User: The target is an archaeal polymerase beta nucleotidyltransferase domain-containing protein.

Target sequence: MAELKKQERSIIKVLENEKDILFAYLFGSYAKGTQDEKSDIDIAVYLIDEKILEKYPLYPSKIAIRIEDVLDKKKVDVRILNGSTLRFRNQVLMHGKLLHSKDEKKRIEFETSSLDQYYDFKPHIDRYDAARRARLGV

Starting minibinder: MAKKRSELSPSAKDPDDPISQSIMRMFAKRIRELKKQGKLTPETMAEAEKDFMKLHKKVIRKFRKAQ

The predicted pose of the binder on its target:
């Protein structure tokens, strides 16, 4: 427990220093609390301008390595939210935990747009978690 | 209908483009191996990104032709 919180703070410092990252979520087993000793730490990031991936398509891997450098023998996987599938965005938004945000207005816009598109595609899939946004005071 | 997305996006018509993800994982492994060997430099990173773009473009073209 204390080790996980220390890891989160270290991860957040790396994300904070990345000027191209606008906001980021923890997702996967670590966000759900179902991780074991072999679990990767899964991080989803939203970039200020996804066009950097046209020149630097391995930027997600670079960020993962930078985060691994501040952790003790943990594997990190970084995935990009810009242009991602609705299914992936829903996986992150429904079960993820916000780690860092530089622009809450843009983040809320992203969440709202992603959820609207997802529910147009899969009505009635979820009877919870709309309350999450109410708890955040939006 | 929204315009056709560029092949830059892994989210084409498939929910998760497994080909683009597979190529990404291949290159992530290459970068980690370079780092393990002490050979991850700006130059080797740039070369990996160039090789990624070349392979990704080639594979996406073949996929489009098969359609």
């Amino acid at each position: 427990m204390a080790e996980l919180k220390k890891q989160e703070r270290s991860i957040i410092k790396v994300l904070e220093n990345e000027k191209d990252i606008l906001f980021a979520y923890l997702f996967g087993s670590y966000a759900k609390g179902t991780q074991d000793e072999k679990s990767d730490i899964d991080i989803a990031v939203y970039l200020i301008d996804e066009k950097i991936l046209e020149k630097y398509p391995l930027y997600p891997s670079k960020i993962a390595i930078r985060i691994e450098d501040v952790l003790d023998k943990k594997k990190v996987d970084v995935r990009i939210l810009n242009g991602s599938t609705l299914r992936f965005r829903n996986q992150v938004l429904m079960h993820g935990k916000l780690l860092h945000s530089k622009d809450e207005k843009k983040r809320i816009e992203f969440e709202t747009s992603s959820l609207d598109q997802y529910y147009d595609f899969k009505p009635h899939i979820d009877r919870y978690d709309a309350a999450r946004r109410a708890r955040l005071g939006v | 209908m929204a315009k056709k997305r560029s092949e830059l996006s892994p989210s084409a018509k498939d929910p998760d483009d497994p080909i683009s993800q597979s190529i990404m994982r291949m290159f992530a492994k290459r970068i980690r191996e370079l780092k393990k060997q002490g050979k991850l430099t700006p130059e080797t990173m740039a070369e990996a990104e160039k090789d990624f773009m070349k392979l990704h473009k080639k594979v996406i073209r073949k996929f489009r032709k098969a359609q």

All structures and binding changes here are computed predictions, not laboratory measurements.

Trial 1 mutates the binder from M to Q at position 24 and E to D at position 49. What happens?

Model: Predicted binding is stronger, so this becomes the incumbent, the design that further mutations build on. In the first helix, M24 only rests against target L58. Q24 keeps that contact, adds target P60, and hydrogen-bonds to the target's S61 side chain and P57 and S61 backbone. In the second helix, D49 retains E49's packing on target Y56 and P57 and its hydrogen bond to the L58 backbone, but stops packing on L58. Glutamine's new bonds may explain the gain, though neither mutation is tested alone.

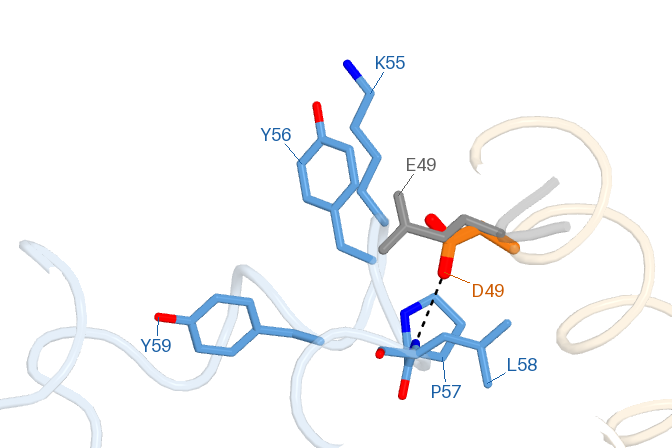
E to D at position 49 beside target K55 to Y59, with the old side chain gray, the new one orange and target residues blue. These views use one predicted model apiece and draw its polar contacts as dashes; the discussion ignores those that don't recur across predictions.

User: What about Q to N at position 24 and M to K at position 53?

Model: Predicted affinity falls, and the incumbent stays. Asparagine, one carbon shorter, loses Q24's hydrogen bonds and only grazes target L58 and S61. Binder K53 keeps methionine's contact with target P57 and adds a hydrogen bond to the target's K55 backbone, so lost reach at 24 is the likelier cause.

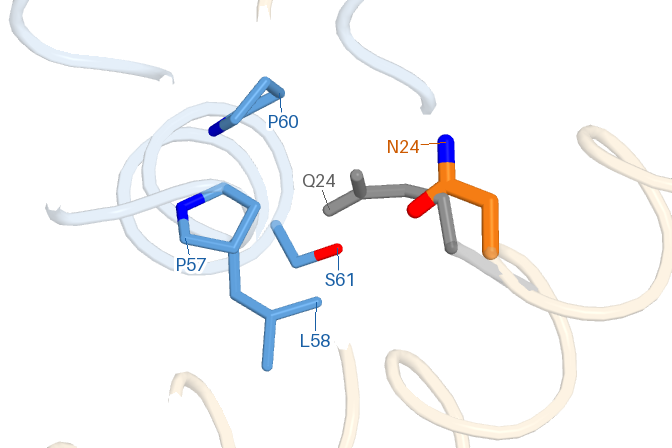
Q to N at position 24, with target P57, L58, P60 and S61.

User: Trial 3 has K to Q at position 13, D to N at position 14 and I to L at position 31.

Model: The modelled interaction gets stronger, and all three carry forward. Binder I31 lies against target S61 and I65, whereas L31 spans L58 and I65, plausibly a better hydrophobic match. Positions 13 and 14 make little or no contact before or after. Binder L8 also gains contact with target K51, so the credit is uncertain.

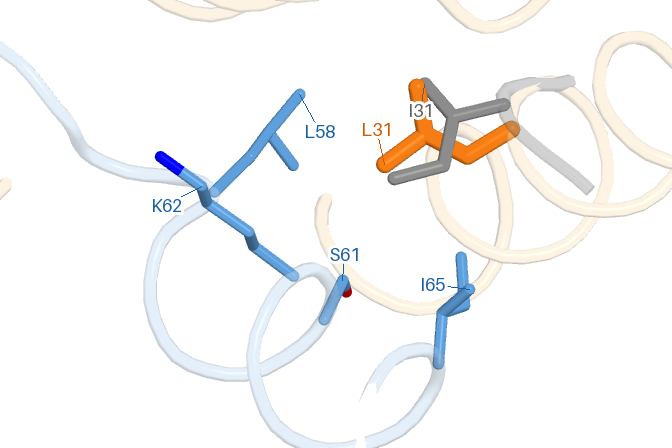
I to L at position 31, with target L58, S61, K62 and I65.

User: And N to E at position 14, P to A at position 18, S to A at position 22 and K to A at position 62?

Model: This is expected to be a stronger binder and becomes the incumbent. N14 merely brushes target G83, while E14 forms a salt bridge with target R87. The other three positions have no steady contact either way. The binder shifts: its D17 replaces D16 as the partner of target R79 and meets T85, its Q21 lies against R79, and its L8 leaves target K51. Better charge pairing could be responsible, as could removing a proline from the helix.

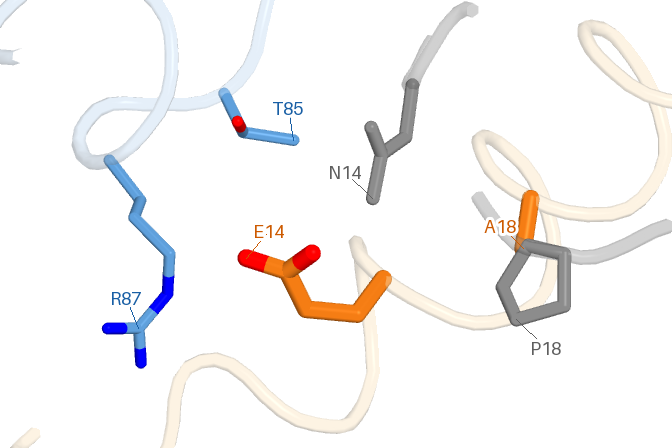
N to E at position 14 and P to A at position 18 near target T85 and R87, with the old binder overlaid on the new pose.

User: Trial 5 has R to Y at position 5, S to E at position 11 and M to F at position 45.

Model: Predicted affinity is about the same, so the incumbent stays. In the binder's loop, Y5 hydrogen-bonds to the target's G83 backbone and E11 reaches target F121 and Y128. Binder F45 settles against target L58 and K62. The old residues make little or no contact, yet these additions bring no evident benefit.

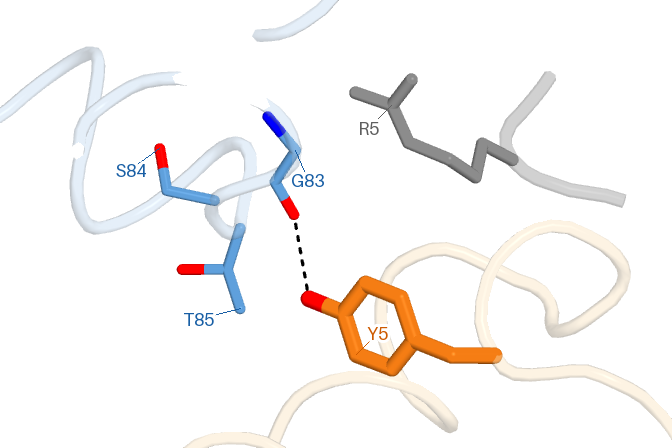
R to Y at position 5 near target G83, S84 and T85, with the old binder overlaid on the new pose.

User: What about S to F at position 6, A to N at position 28, A to F at position 48 and D to M at position 49?

Model: Predicted binding is far weaker, and the variant, which cannot be placed reliably, is dropped. In the incumbent, A28 and A48 sit just beside target S61 and L58 respectively, so larger residues may crowd the interface. Replacing D49 may also cost its hydrogen bond.

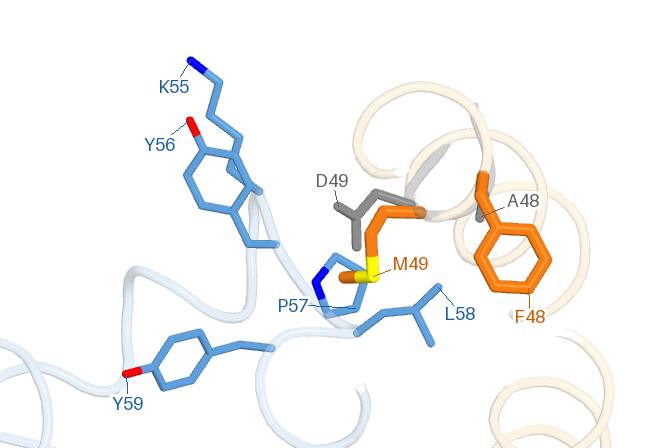
D to M at position 49 and A to F at position 48, overlaid on the earlier pose beside target K55 to Y59.

User: Trial 7 has S to G at position 6, D to E at position 17, Q to N at position 24 and D to Y at position 49.

Model: This is a much poorer predicted binder and is discarded. Its placement is uncertain, but the mutations alter D17, the partner of target R79, along with Q24 and D49, which both hydrogen-bond to the target's backbone. N24 again accompanies a loss, without being isolated.

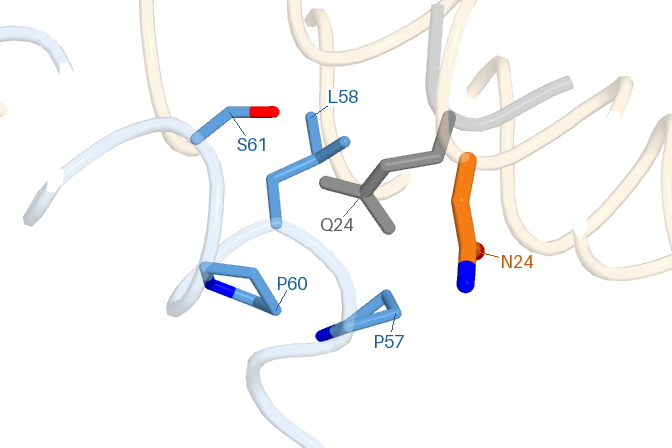
Q to N at position 24, overlaid on the earlier pose beside target P57, L58, P60 and S61.

User: And M to F at position 45, E to Q at position 47 and K to A at position 65?

Model: Predicted binding is essentially unchanged, and none is kept. Binder F45 again covers target L58 and K62, where methionine only grazes K62. Binder positions 47 and 65 stay out of steady contact.

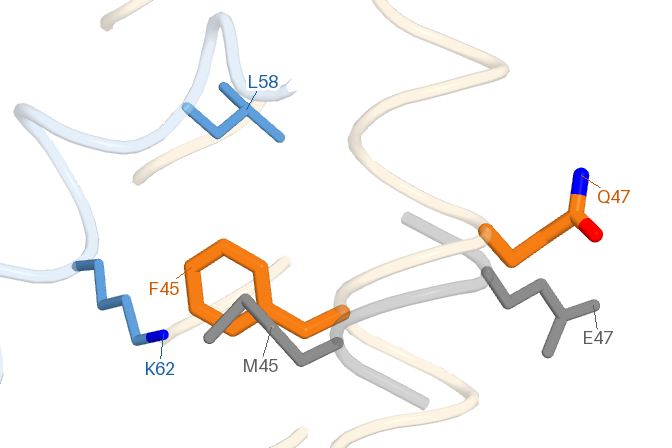
M to F at position 45 and E to Q at position 47, with target L58 and K62.

User: Trial 9 has D to A at position 16, K to E at position 29 and M to F at position 45.

Model: The modelled interaction holds level, and the incumbent remains. Unlike K29, binder E29 forms a salt bridge with target K75, while F45 leans on target K62. Binder D16 has already lost its target partner, which may be why alanine is tolerated.

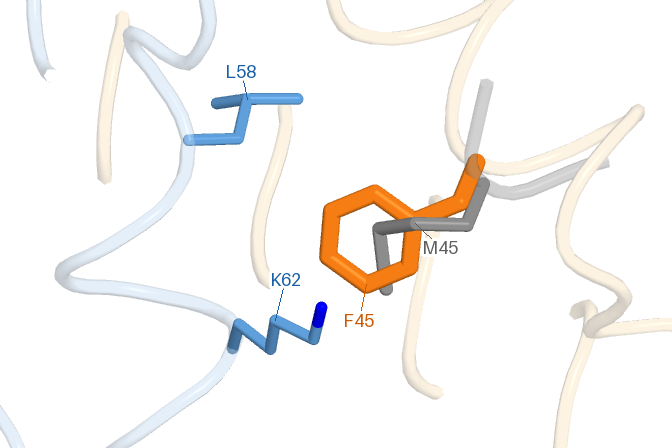
M to F at position 45, with target L58 and K62.

User: What about F to E at position 27 and F to L at position 52?

Model: Predicted affinity falls sharply, leaving no trustworthy pose, and the pair is rejected. In the incumbent, F27 and F52 both cover target L58, and F52 also meets P57. A charge and a smaller side chain probably suit this hydrophobic patch poorly.

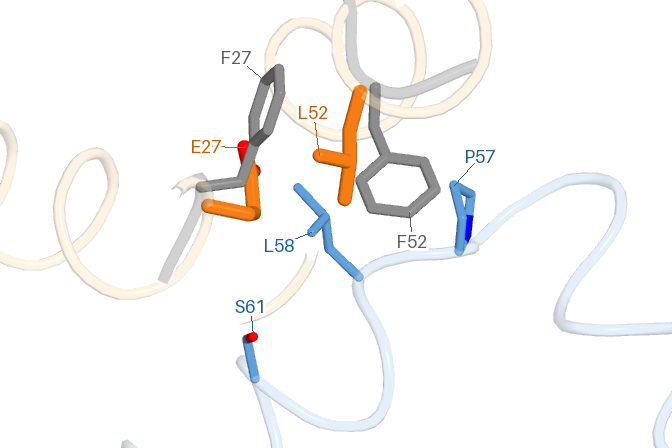
F to L at position 52 and F to E at position 27, overlaid on the earlier pose beside target P57, L58 and S61.

User: Trial 11 has R to P at position 5, S to R at position 6, L to V at position 8 and Q to R at position 13.

Model: Predicted binding is much the same, so nothing carries forward. Binder R5 and Q13 only skim the target around T85, and none of the new residues makes steady contact, suggesting this stretch contributes little.

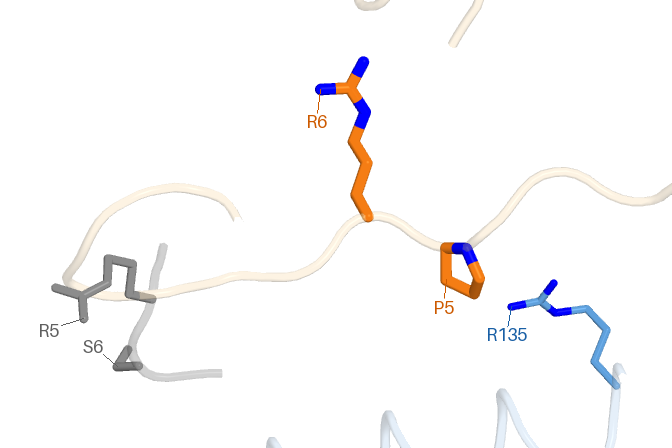
R to P at position 5 and S to R at position 6 near target R135, with the old binder overlaid on the new pose.

User: And S to E at position 11 with K to E at position 29?

Model: Predicted affinity hardly moves, and the incumbent stays. Both positions gain partners: E11 meets target Y128 and E29 pairs with target K75. Meanwhile, binder D17 leaves target T85. Surface salt bridges often add little because water competes for the charges.

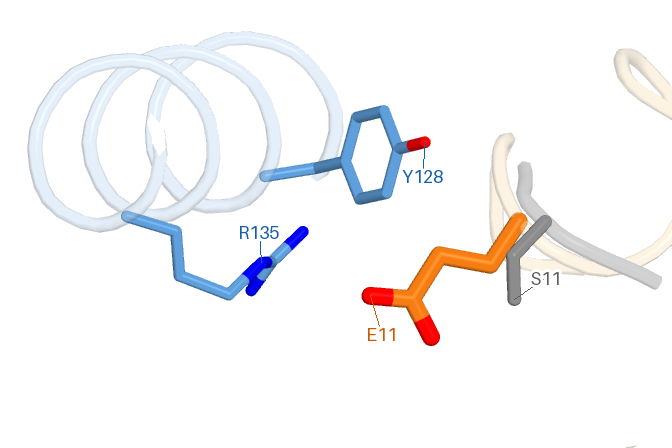
S to E at position 11, with target Y128 and R135.

User: Trial 13 has R to Y at position 5 and S to E at position 11.

Model: It is a comparable predicted binder and is not adopted. Y5, like R5, only brushes the target, and E11 again reaches target Y128. This is trial 5 without F45, so that phenylalanine appears to add little.

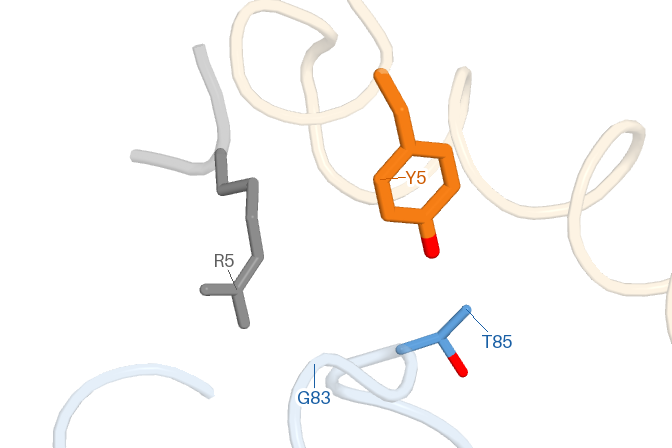
R to Y at position 5 near target G83 and T85, with the old binder overlaid on the new pose.

User: What about L to E at position 31, A to S at position 48 and F to P at position 52?

Model: The modelled interaction gets far weaker, with no dependable placement, so the incumbent holds. Glutamate puts a charge where L31 meets target L58 and I65. Proline removes F52's ring and may disrupt the second helix. Either could explain the loss.

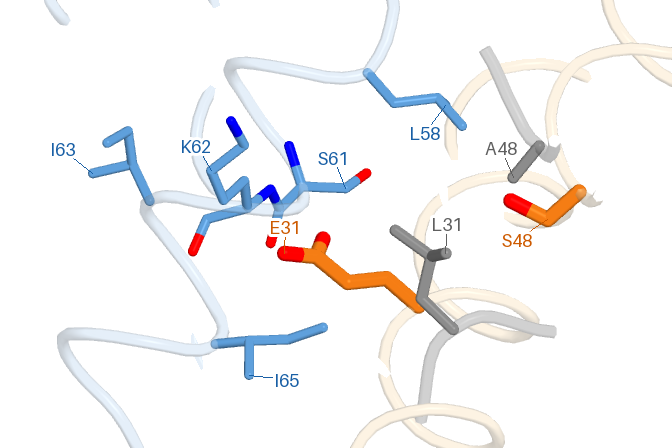
L to E at position 31 and A to S at position 48, overlaid on the earlier pose beside target L58, S61, K62, I63 and I65.

User: Trial 15 has E to Q at position 47 and K to A at position 65.

Model: Predicted binding stays level, and neither is kept. These binder positions lack steady contacts before and after, and a new contact between binder S11 and target Y128 makes no apparent difference.

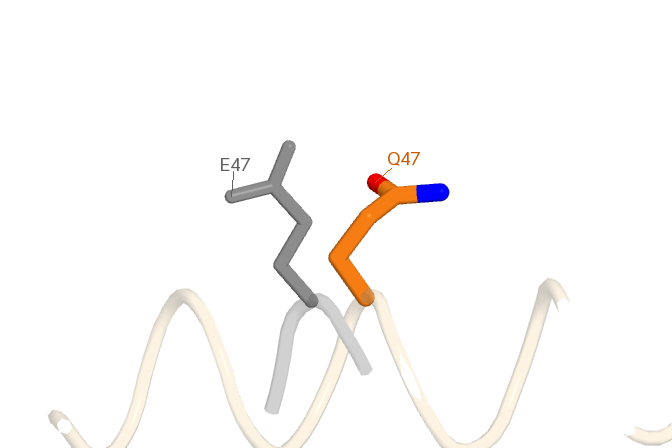
E to Q at position 47, with no target residue close enough to draw.

User: And R to F at position 5, E to M at position 7, Q to Y at position 24 and F to H at position 27?

Model: This is expected to be a much weaker binder and is set aside. No reliable pose emerges. Tyrosine may not reproduce Q24's hydrogen bonds, and histidine is a more polar partner for target L58 than F27.

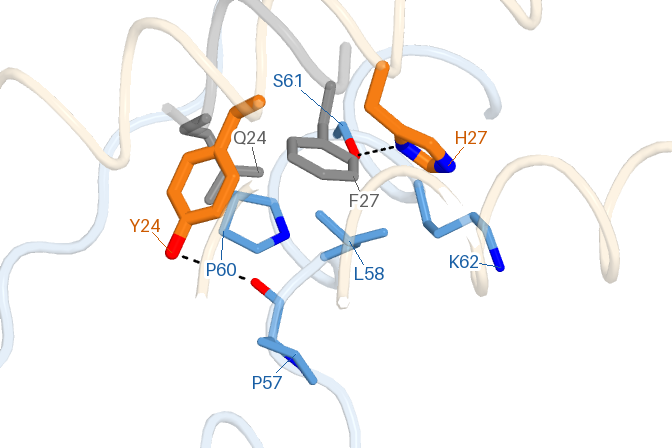
Q to Y at position 24 and F to H at position 27, with target P57, L58, P60, S61 and K62.

User: Trial 17 has Q to E at position 21, Q to Y at position 24, A to E at position 28 and A to I at position 48.

Model: Predicted affinity falls steeply, and the incumbent stays. Binder E21 loses glutamine's contact with target R79. Y24 still bonds to target S61 and meets L58, but gives up P57 and P60. Where the alanines scarcely touch, I48 meets target L58, and E28 bonds to target S61 while approaching the like-charged D77. The binder shifts, and although its R25 pairs with target D77, its E14 and D17 salt bridges vanish. Bulk and repulsion may be displacing it.

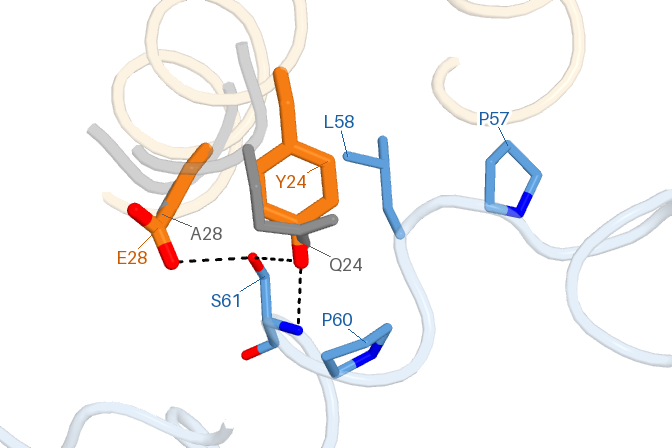
Q to Y at position 24 and A to E at position 28, with target P57, L58, P60 and S61.

User: What about L to N at position 8 and K to H at position 35?

Model: The modelled interaction is about as strong, so neither is adopted. H35 keeps lysine's contact with target I65 and replaces its salt bridge to D69 with a hydrogen bond and packing, apparently an adequate substitute, though binder L31 loses target I65. Position 8 stays unengaged.

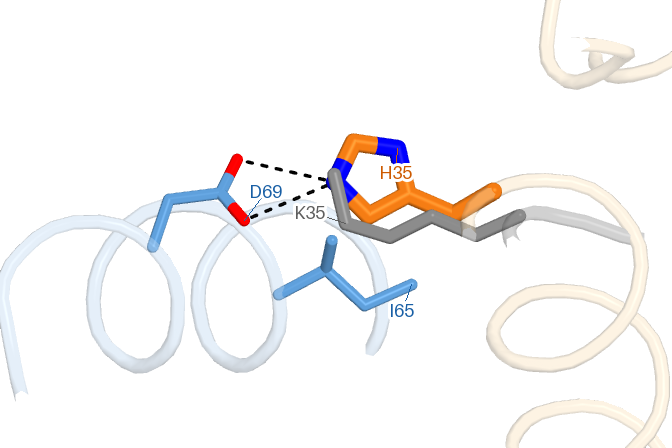
K to H at position 35, with target I65 and D69.

User: Trial 19 has S to Y at position 6, Q to Y at position 21, R to D at position 32 and D to V at position 49.

Model: Predicted binding is much weaker, with no credible pose, and the variant is dropped. The incumbent's R32 pairs with target E68, hydrogen-bonds to the V76 backbone and lies against I65 and the like-charged K75. Aspartate would probably repel E68, and valine's side chain cannot hydrogen-bond as D49's can. The blame cannot be assigned to one mutation.

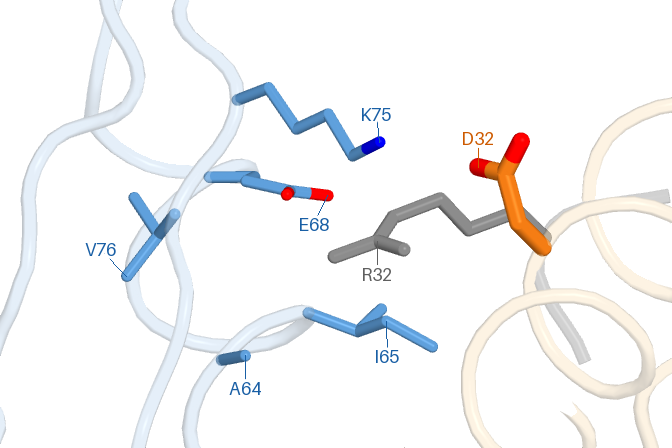
R to D at position 32, overlaid on the earlier pose beside target A64, I65, E68, K75 and V76.

User: Which design is best overall, and what does this target want?

Model: The incumbent from trial 4 is best, and is a far better predicted binder than the start: MAKKRSELSPSAQEPDDAISQAIQRMFAKRLRELKKQGKLTPETMAEADKDFMKLHKKVIRAFRKAQ

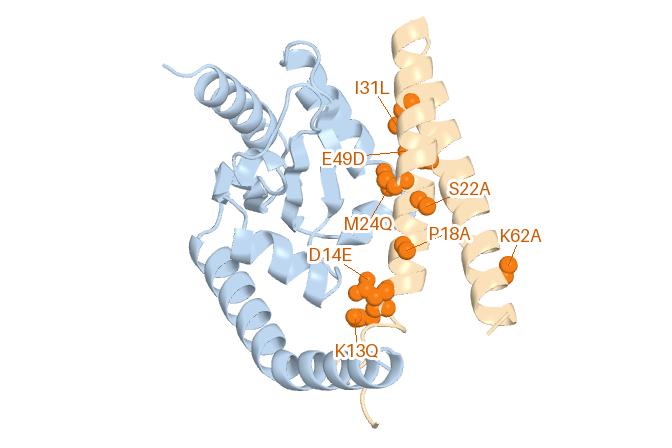
The final complex, with the target pale blue, the binder pale orange and side chains that differ from the start as orange spheres.

The predictions favor hydrophobic cover for target P57, L58 and I65, supplied by binder F27, L31, F52 and M53. Around it, they favor polar groups with suitable reach: glutamine at 24 for target S61 and the nearby backbone, and aspartate at 49 for the target's L58 backbone. Complementary charges complete the site, with acidic binder residues at 14 and 17 facing target R87 and R79, and basic ones at 32 and 35 facing target E68 and D69. Binder Q21 also rests on R79, and histidine is tolerated at 35.

Because the mutations come in groups, the warnings are inferences: avoid charge at binder positions 27 and 31, an acid at 32, shorter or bulkier residues at 24, added bulk at 28 and 48, hydrophobic replacements at 49, and loss of the ring at 52. Extra contacts from positions 5, 11, 29 and 45 leave predicted affinity about the same.